Scientist: The target is a DUF1398 domain-containing protein from Streptococcus iniae: MFTKDAIITAQEAFGGKNFPQLVKAFIQMGVVSNRLSILDGQASYQAKDGQTISLPTVKVEVVADQIDRQAFLKNLKRHQAGDSDFLAFCKDCAQAGVAYWQVDLVGKTCCYFSKDGRQIYEEAIPV

The starting nanobody is: QVQLVESGGGLVQTGDSLRLSCAASGRTISDYDLGWFRQAPGKERELVAAINWSGSSTYYADFAKGRFTISRDNAKNMLYLRMSSLKPEDTAVYYCAALYSWPRPPFFGIYAYWGQGTQVTVSS

Folding the sequences together gives this model.
């Protein structure tokens, strides 16, 4: 069932431990996409029937106007290697001009965007 | 699971200082980025301050800069918010919250664990 409690329960069970199972749990709830905006401080989950659920995440006050794709890619690699925590990654994103990212659970991709909606980078999610 | 309990709220006067505490149990907070949020009546809950797992990096909302200090004590499993120069607009319920520090991939980084909140009321 698509609820705040179900999302949090899946994060407790699999978040940071078993990403393929986390994705499976979201798909079983009917989630098709997730958007995490550090400019808004909200992570929004969208179900295939059009319902949305939002949960708090890190919020930054300023995202840089200038896009620094190379700094972002270094910072993403560092975070994925376990060398920076999520707060540090969010601050790095803001400095590099990245305001939000969106996961397509059907297409199995994650795209990263500037505050004006320009796509900066796309990667496959590791399922 | 981490369980969070806030304390230290109360009624104070404009210009006063107050220290909020958040006691964690069930798990050590050493794997968590932590935050203080607040919610005034009729408003959305907003981030006040955040601190990373080691305490080496912090973030403050603009309204909190220069007045509030976030800190943590991983050995005691505690998070703190020292608030000074309090104003009536700081009146709110204050919540501590925890985010697992390494949501890999970063797509699902959310504050998943919340306390019940502590009321801070600043009289004019």
């Amino acid at each position: 069932m698509f609820t705040k409690d179900a999302i949090i329960t899946a994060q407790e069970a699999f978040g940071g431990k078993n990403f393929p199972q986390l994705v499976k749990a979201f798909i079983q709830m009917g989630v098709v996409s997730n958007r995490l905006s550090i400019l808004d401080g909200q992570a929004s989950y969208q179900a295939k029937d059009g319902q949305t659920i939002s949960l708090p995440t890190v919020k930054v006050e300023v995202v840089a106007d200038q896009i620094d794709r190379q700094a972002f890619l270094k910072n993403l690699k560092r975070h994925q290697a376990g060398d920076s925590d999520f707060l540090a990654f969010c601050k790095d994103c803001a400095q590099a001009g990245v305001a939000y990212w969106q996961v397509d659970l059907v297409g199995k991709t994650c795209c990263y965007f500037s505050k004006d909606g320009r796509q900066i980078y796309e990667e496959a999610i590791p399922v | 699971q981490v369980q969070l309990v806030e304390s230290g709220g109360g009624l104070v006067q404009t210009g006063d200082s107050l220290r909020l505490s958040c006691a964690a149990s069930g798990r050590t907070i050493s794997d968590y980025d932590l935050g203080w949020f607040r919610q005034a009546p009729g408003k959305e809950r907003e981030l006040v301050a955040a601190i990373n797992w080691s305490g080496s990096s912090t973030y403050y909302a603009d309204f909190a800069k220069g007045r509030f200090t976030i800190s943590r004590d991983n050995a005691k499993n505690m998070l703190y918010l020292r608030m000074s120069s309090l104003k009536p607009e700081d009146t709110a319920v204050y919540y501590c919250a925890a985010l697992y520090s390494w949501p890999r991939p970063p797509f699902f980084g959310i504050y998943a664990y919340w306390g019940q909140g502590t009321q801070v009321t600043v009289s004019s």

How does it sit?

Colleague: Mostly through CDR3. Numbering sequentially along each chain, binder Pro105 to Phe108 lie in a hydrophobic patch that includes target Phe19, Leu22, Phe86 and Val103, while binder Tyr111 pairs backbones with target Pro56. CDR1 and CDR2 gather around target Asp85, Leu87 and Lys91. Every structure and outcome here is a computed prediction, with no assay behind it.

Scientist: With that as our template, the best design so far, what does I51V/F107L/G109D do?

Colleague: It gives a large predicted loss, and the mutant cannot be placed reliably. Binder Phe107 originally rests against target Phe19, Val103, Cys110 and Ile125, and binder Gly109 hydrogen-bonds through its backbone to target Thr57. Leucine may underfill that patch, or aspartate may bury a charge, but neither effect can be separated from the more peripheral I51V.

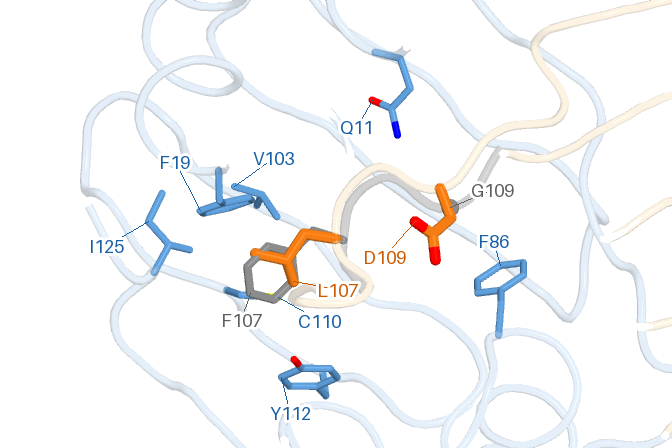
F107L/G109D near target Phe19, Val103 and Ile125, with old side chains gray, new ones orange and target residues blue. Each close-up shows one of several predicted models, with close polar atoms joined by dashes; only those that persist from model to model count as bonds in the text.

Scientist: And T58E/R104Q/Y111V?

Colleague: Another large predicted loss, again without a dependable pose. In the template, binder Thr58's backbone bonds to target Lys91, binder Arg104 only grazes the surface, and binder Tyr111 lies along target Thr57 and Val58. Removing that ring could be costly, though this mutant cannot single it out.

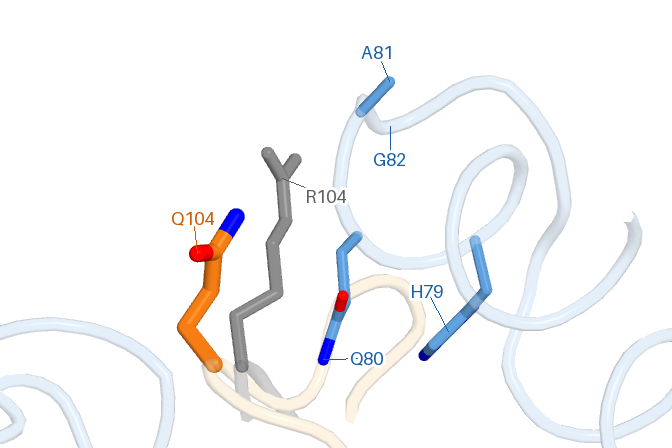
R104Q beside target His79, Gln80, Ala81 and Gly82.

Scientist: What about I110M?

Colleague: That is a predicted loss. Methionine keeps isoleucine's contacts with target Gln11 and Leu55 and also reaches target Ile7 and Tyr45. However, binder Ser101 loses its backbone bond to target Phe86, so the longer side chain may displace the loop.

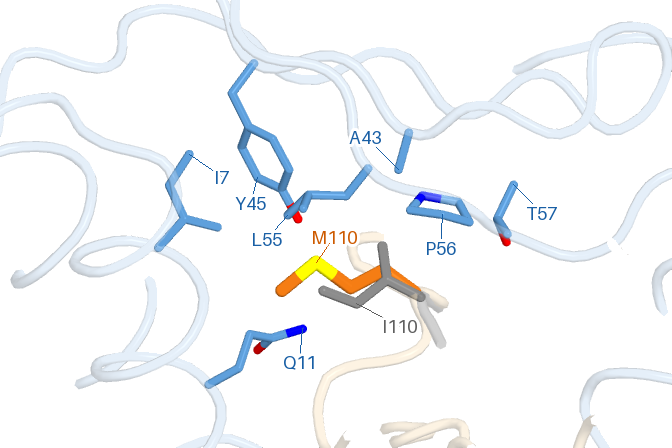
I110M among target Ile7, Gln11, Tyr45 and Leu55.

Scientist: What does R104Q do alone?

Colleague: It brings a large predicted gain and becomes the template. Arginine skims target Gly16, Phe19 and His79 through Gly82, whereas glutamine brushes only the first. Elsewhere, binder Tyr32 gains a hydrogen bond to target Glu12, and like-charge pairings ease, including binder Asp33 with target Asp85. Shedding a bulky charge that has no partner may let the loop settle. This also points to T58E or Y111V in the earlier loss.

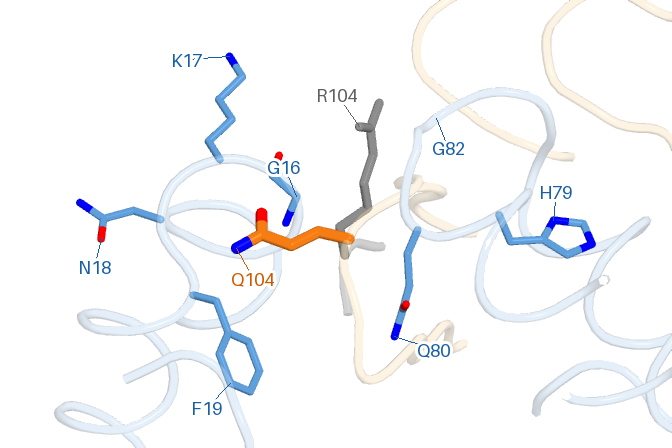
R104Q near target Gly16, Phe19, His79 and Gln80.

Scientist: From there, Y32K/L99Y/W102M?

Colleague: The prediction is a large loss. Lysine gives up binder Tyr32's bond to target Glu12. Binder residue 99 still meets target Phe86, and binder residue 102 keeps target Gly15 while trading target Gly16 for Phe19. The end of CDR3 also leaves target Ile8, so the damage may have several sources.

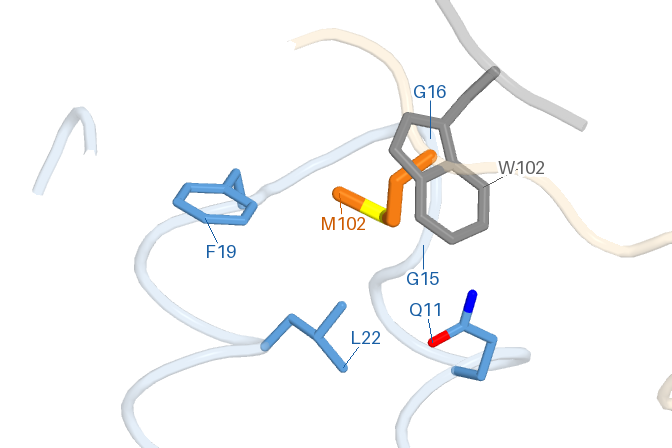
W102M beside target Gly15, Gly16 and Phe19.

Scientist: How does T58R/F107S/F108L fare?

Colleague: It comes out as a predicted loss. This template's loop sits differently, with binder Phe107 against target His79, Phe86 and Phe89, and binder Phe108 against target Asn34 through Leu36 and Tyr45. Serine replaces the first ring's packing with a hydrogen bond to target His79, and leucine retains only target Leu36. Binder residue 58 keeps its backbone bond, making lost hydrophobic burial the likelier cause.

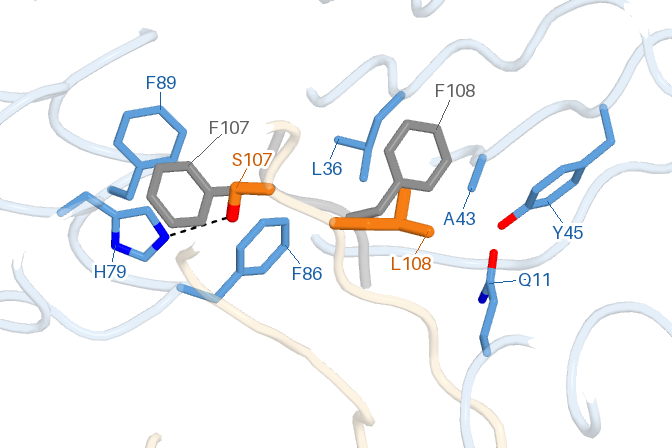
F107S/F108L among target Leu36, Tyr45, His79, Phe86 and Phe89.

Scientist: And Y113E?

Colleague: A large predicted loss follows. Binder Tyr113 leans on target Ile8 and Glu12 and hydrogen-bonds to the latter. Glutamate forfeits those contacts and sets a negative charge beside target Glu12, which probably repels it. Binder Tyr32 loses its bond there too.

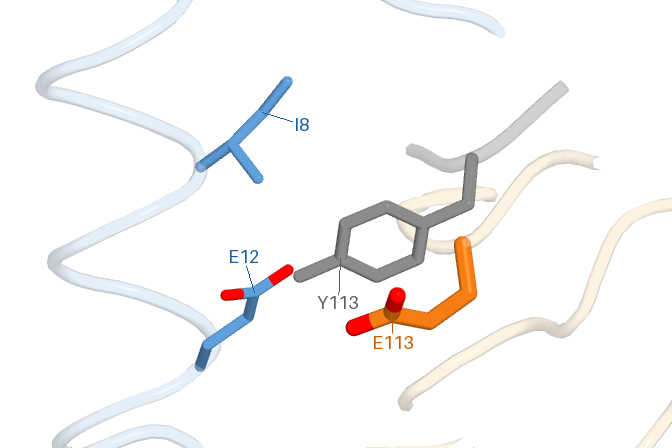
Y113E next to target Ile8 and Glu12.

Scientist: What happens with Y59I/I110V/A112S?

Colleague: A gain is predicted, and all three enter the template. Binder residue 59 gives up target Val60 and a bond to target Glu61's backbone, and now lies against target Leu87 and Lys91. Valine keeps target Leu55, and serine keeps target Ile8. Binder Trp53 also gains a bond to target Asp85. Compact isoleucine may seat CDR2 better, but no single mutation can take the credit.

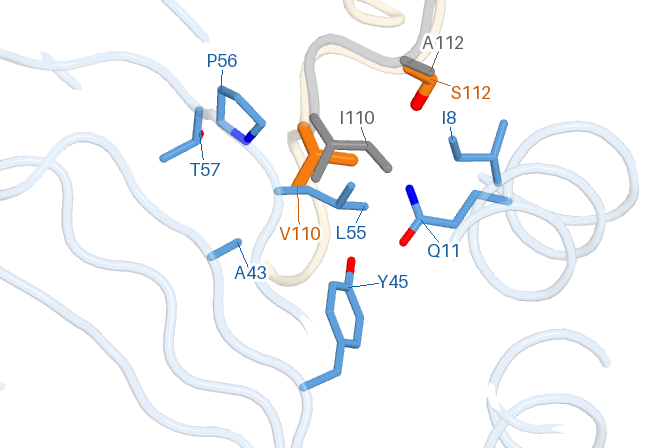
I110V/A112S near target Ile8, Gln11 and Leu55.

Scientist: How about P103L/Y113L?

Colleague: This pair yields a predicted gain and is carried forward. Binder Leu103 keeps proline's contact with target Phe86, adds target Gly15 and makes a backbone hydrogen bond to target His79, perhaps because the backbone is freer. Binder Leu113 still touches target Glu12, without tyrosine's hydrogen bond. That bond therefore looks dispensable here, which suggests charge matters in Y113E.

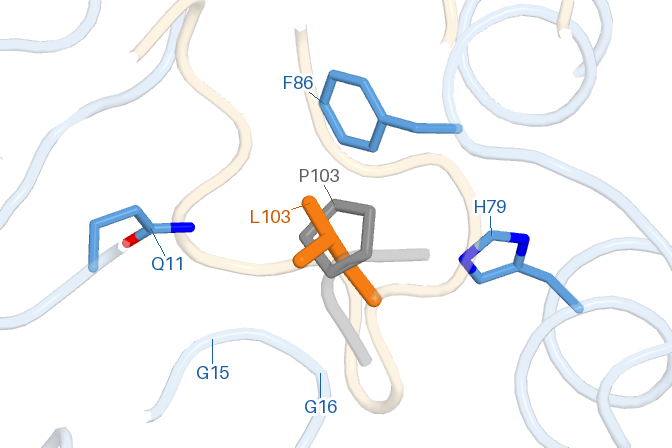
P103L beside target Gly15, His79 and Phe86.

Scientist: And R27Y/I51L/I59D?

Colleague: Together they cause a large predicted loss. Tyrosine removes a positive charge near target Lys17 but finds no lasting contact, and binder residue 51 stays marginal. Aspartate abandons isoleucine's packing against target Leu87 and Lys91. A short, charged side chain suits that leucine poorly, making I59D a plausible but unproven cause.

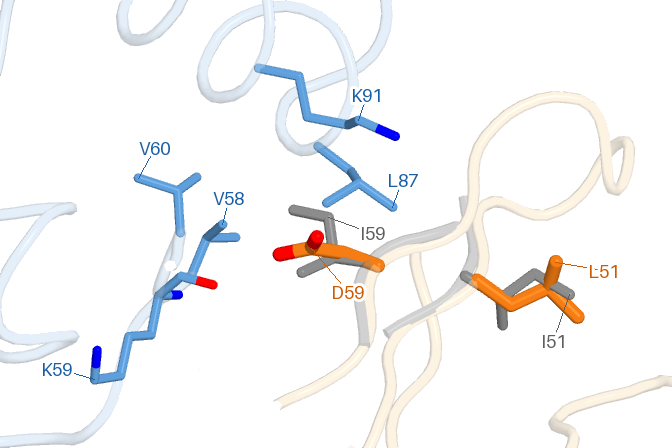
I59D/I51L near target Lys59, Val60, Leu87 and Lys91.

Scientist: What comes of D33Y/T58Q/F108I?

Colleague: This mutant also shows a large predicted loss. Binder Phe108 in this template nestles among target Phe19, Leu22, Phe26, Asn34 and Val103, with a backbone bond to target Gln11. Isoleucine reaches only target Leu36. Binder Tyr33 removes a like charge near target Asp85 but drops a bond to target Leu87's backbone, while binder residue 58 keeps its bond. The vacated hydrophobic patch may outweigh any charge relief.

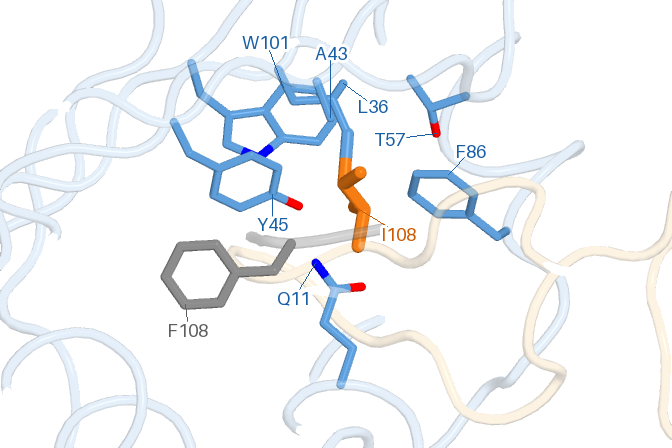
F108I among target Gln11, Leu36 and Tyr45.

Scientist: What does Y32L do?

Colleague: It produces a predicted loss. Binder Tyr32 now only brushes target Glu12, and leucine has no stable contact, which explains little. Neighbouring binder Asp33 loses contacts along target Asp85 to Leu87, so the tyrosine may help position CDR1.

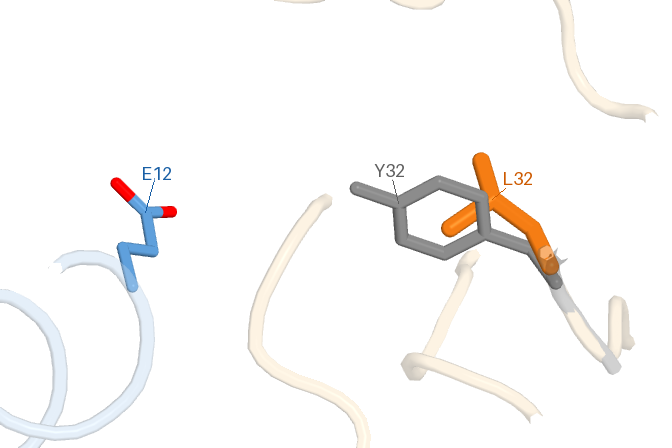
Y32L near target Glu12.

Scientist: And S101I?

Colleague: The predicted loss is large. Binder Ser101 pairs its backbone with target Phe86, whereas isoleucine loses that bond and presses against target Asp85. Binder Trp102 also leaves target Ser84 and Asp85. A branched hydrophobic side chain probably crowds this close, polar approach.

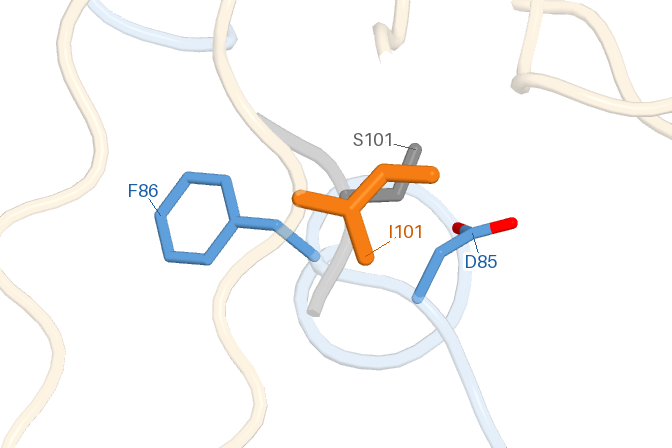
S101I beside target Asp85 and Phe86.

Scientist: What about N52Q/S101P/Y111V?

Colleague: Here too a large loss is predicted. Proline keeps the backbone bond to target Phe86, so the isoleucine explanation does not simply transfer. Glutamine still bonds to target Asp85 but leaves target Leu87. Valine loses binder Tyr111's backbone pairing with target Pro56 and its packing along target Thr57 and Val58. Both mutants containing Y111V fare badly, though neither isolates it.

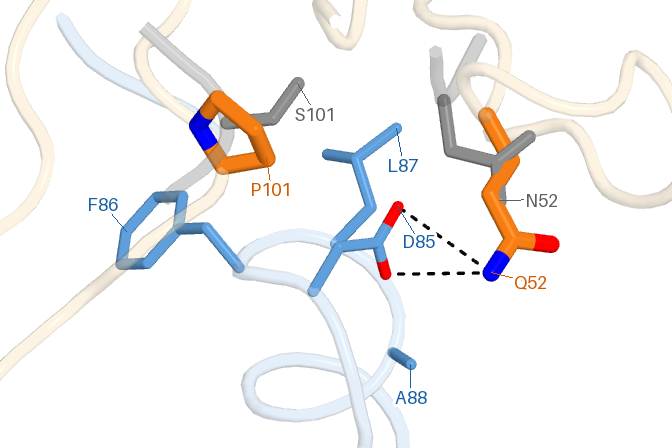
N52Q/S101P around target Asp85, Phe86 and Leu87.

Scientist: How does L99F fare?

Colleague: The result is a predicted loss. Phenylalanine keeps leucine's contact with target Phe86 and adds target Thr57 and Val58, but binder Asp33 loses its bonds to the backbone of target Phe86 and Leu87. The extra bulk may wedge that region apart.

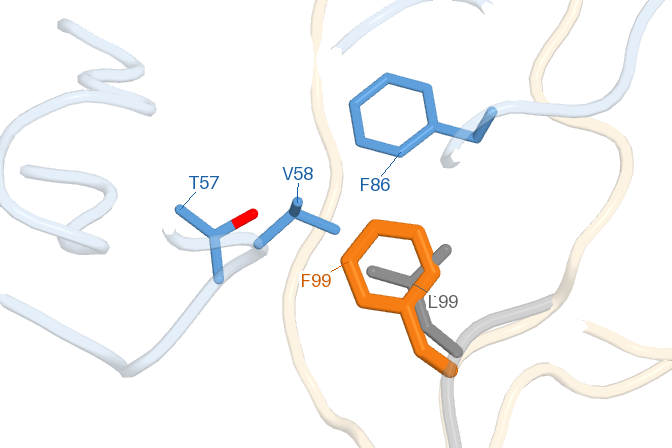
L99F among target Thr57, Val58 and Phe86.

Scientist: And L103K?

Colleague: It leads to a predicted loss. Lysine holds none of leucine's contacts with target Gly15, His79 and Phe86, and binder Ser101's backbone bond disappears as well. A charged tip probably prefers water to this largely nonpolar spot.

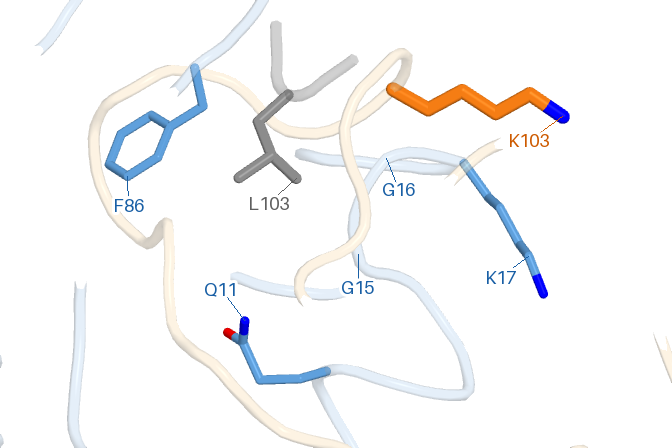
L103K near target Gly15, Lys17 and Phe86.

Scientist: What happens with Y32F/V110I/S112G?

Colleague: A loss is predicted, so the template stands. Isoleucine touches target Gln11 and Leu55, just as valine does in this template. Glycine removes binder Ser112's hydrogen bond to target Glu12, and binder Phe32 makes no steady contact. Losing both hydroxyls near that glutamate may be responsible.

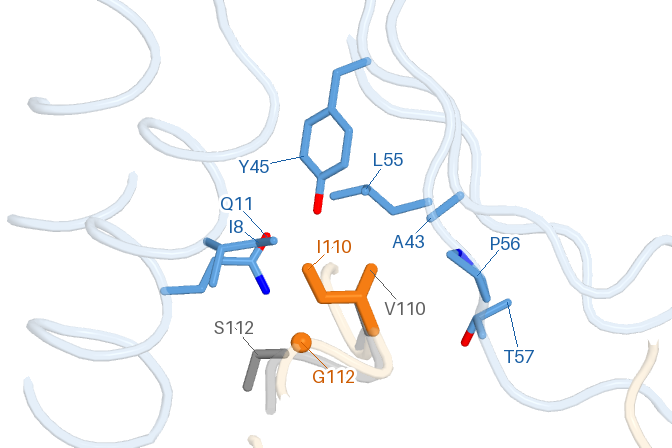
V110I/S112G near target Ile8, Gln11 and Leu55.

Scientist: Which design is best overall?

Colleague: The one carrying Y59I/P103L/R104Q/I110V/A112S/Y113L, a large predicted gain over the start, with a confidently modelled interface. Its sequence is: QVQLVESGGGLVQTGDSLRLSCAASGRTISDYDLGWFRQAPGKERELVAAINWSGSSTIYADFAKGRFTISRDNAKNMLYLRMSSLKPEDTAVYYCAALYSWLQPPFFGVYSLWGQGTQVTVSS

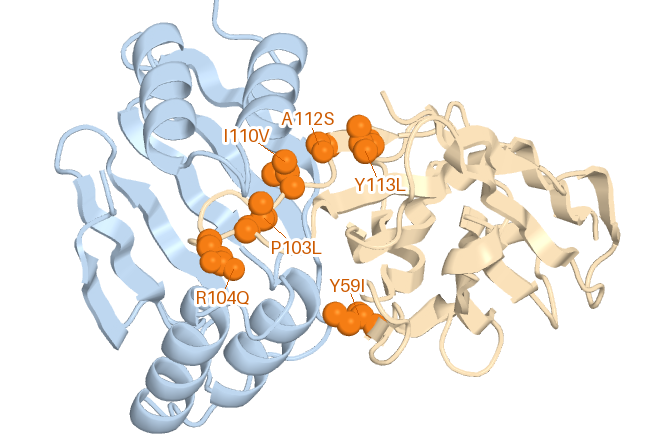
The final complex, with the target pale blue, the binder pale orange and side chains that differ from the start as orange spheres.

Scientist: So what does this target want from a binder?

Colleague: The predictions favor aromatic binder residues at 107 and 108 for the hydrophobic patch around target Phe19, and binder Tyr111 along target Pro56 to Val58, although that evidence comes from combined mutations. Around target Asp85 to Leu87, they favor a small serine at binder position 101 and moderate aliphatic side chains at 59, 99 and 103, with the hydrogen bonds of binder Asp33, Asn52 and Trp53 intact.

Glutamine in place of arginine at binder position 104 is the clearest single predicted gain. Near target Glu12, the favored binder residues are uncharged: Tyr32, Ser112 and Leu113. On the binder, the predictions argue against acid at 113 and probably 59, lysine at 103, and bulkier or longer side chains at 99, 101 and 110, where new contacts come at the cost of hydrogen bonds to the target's backbone.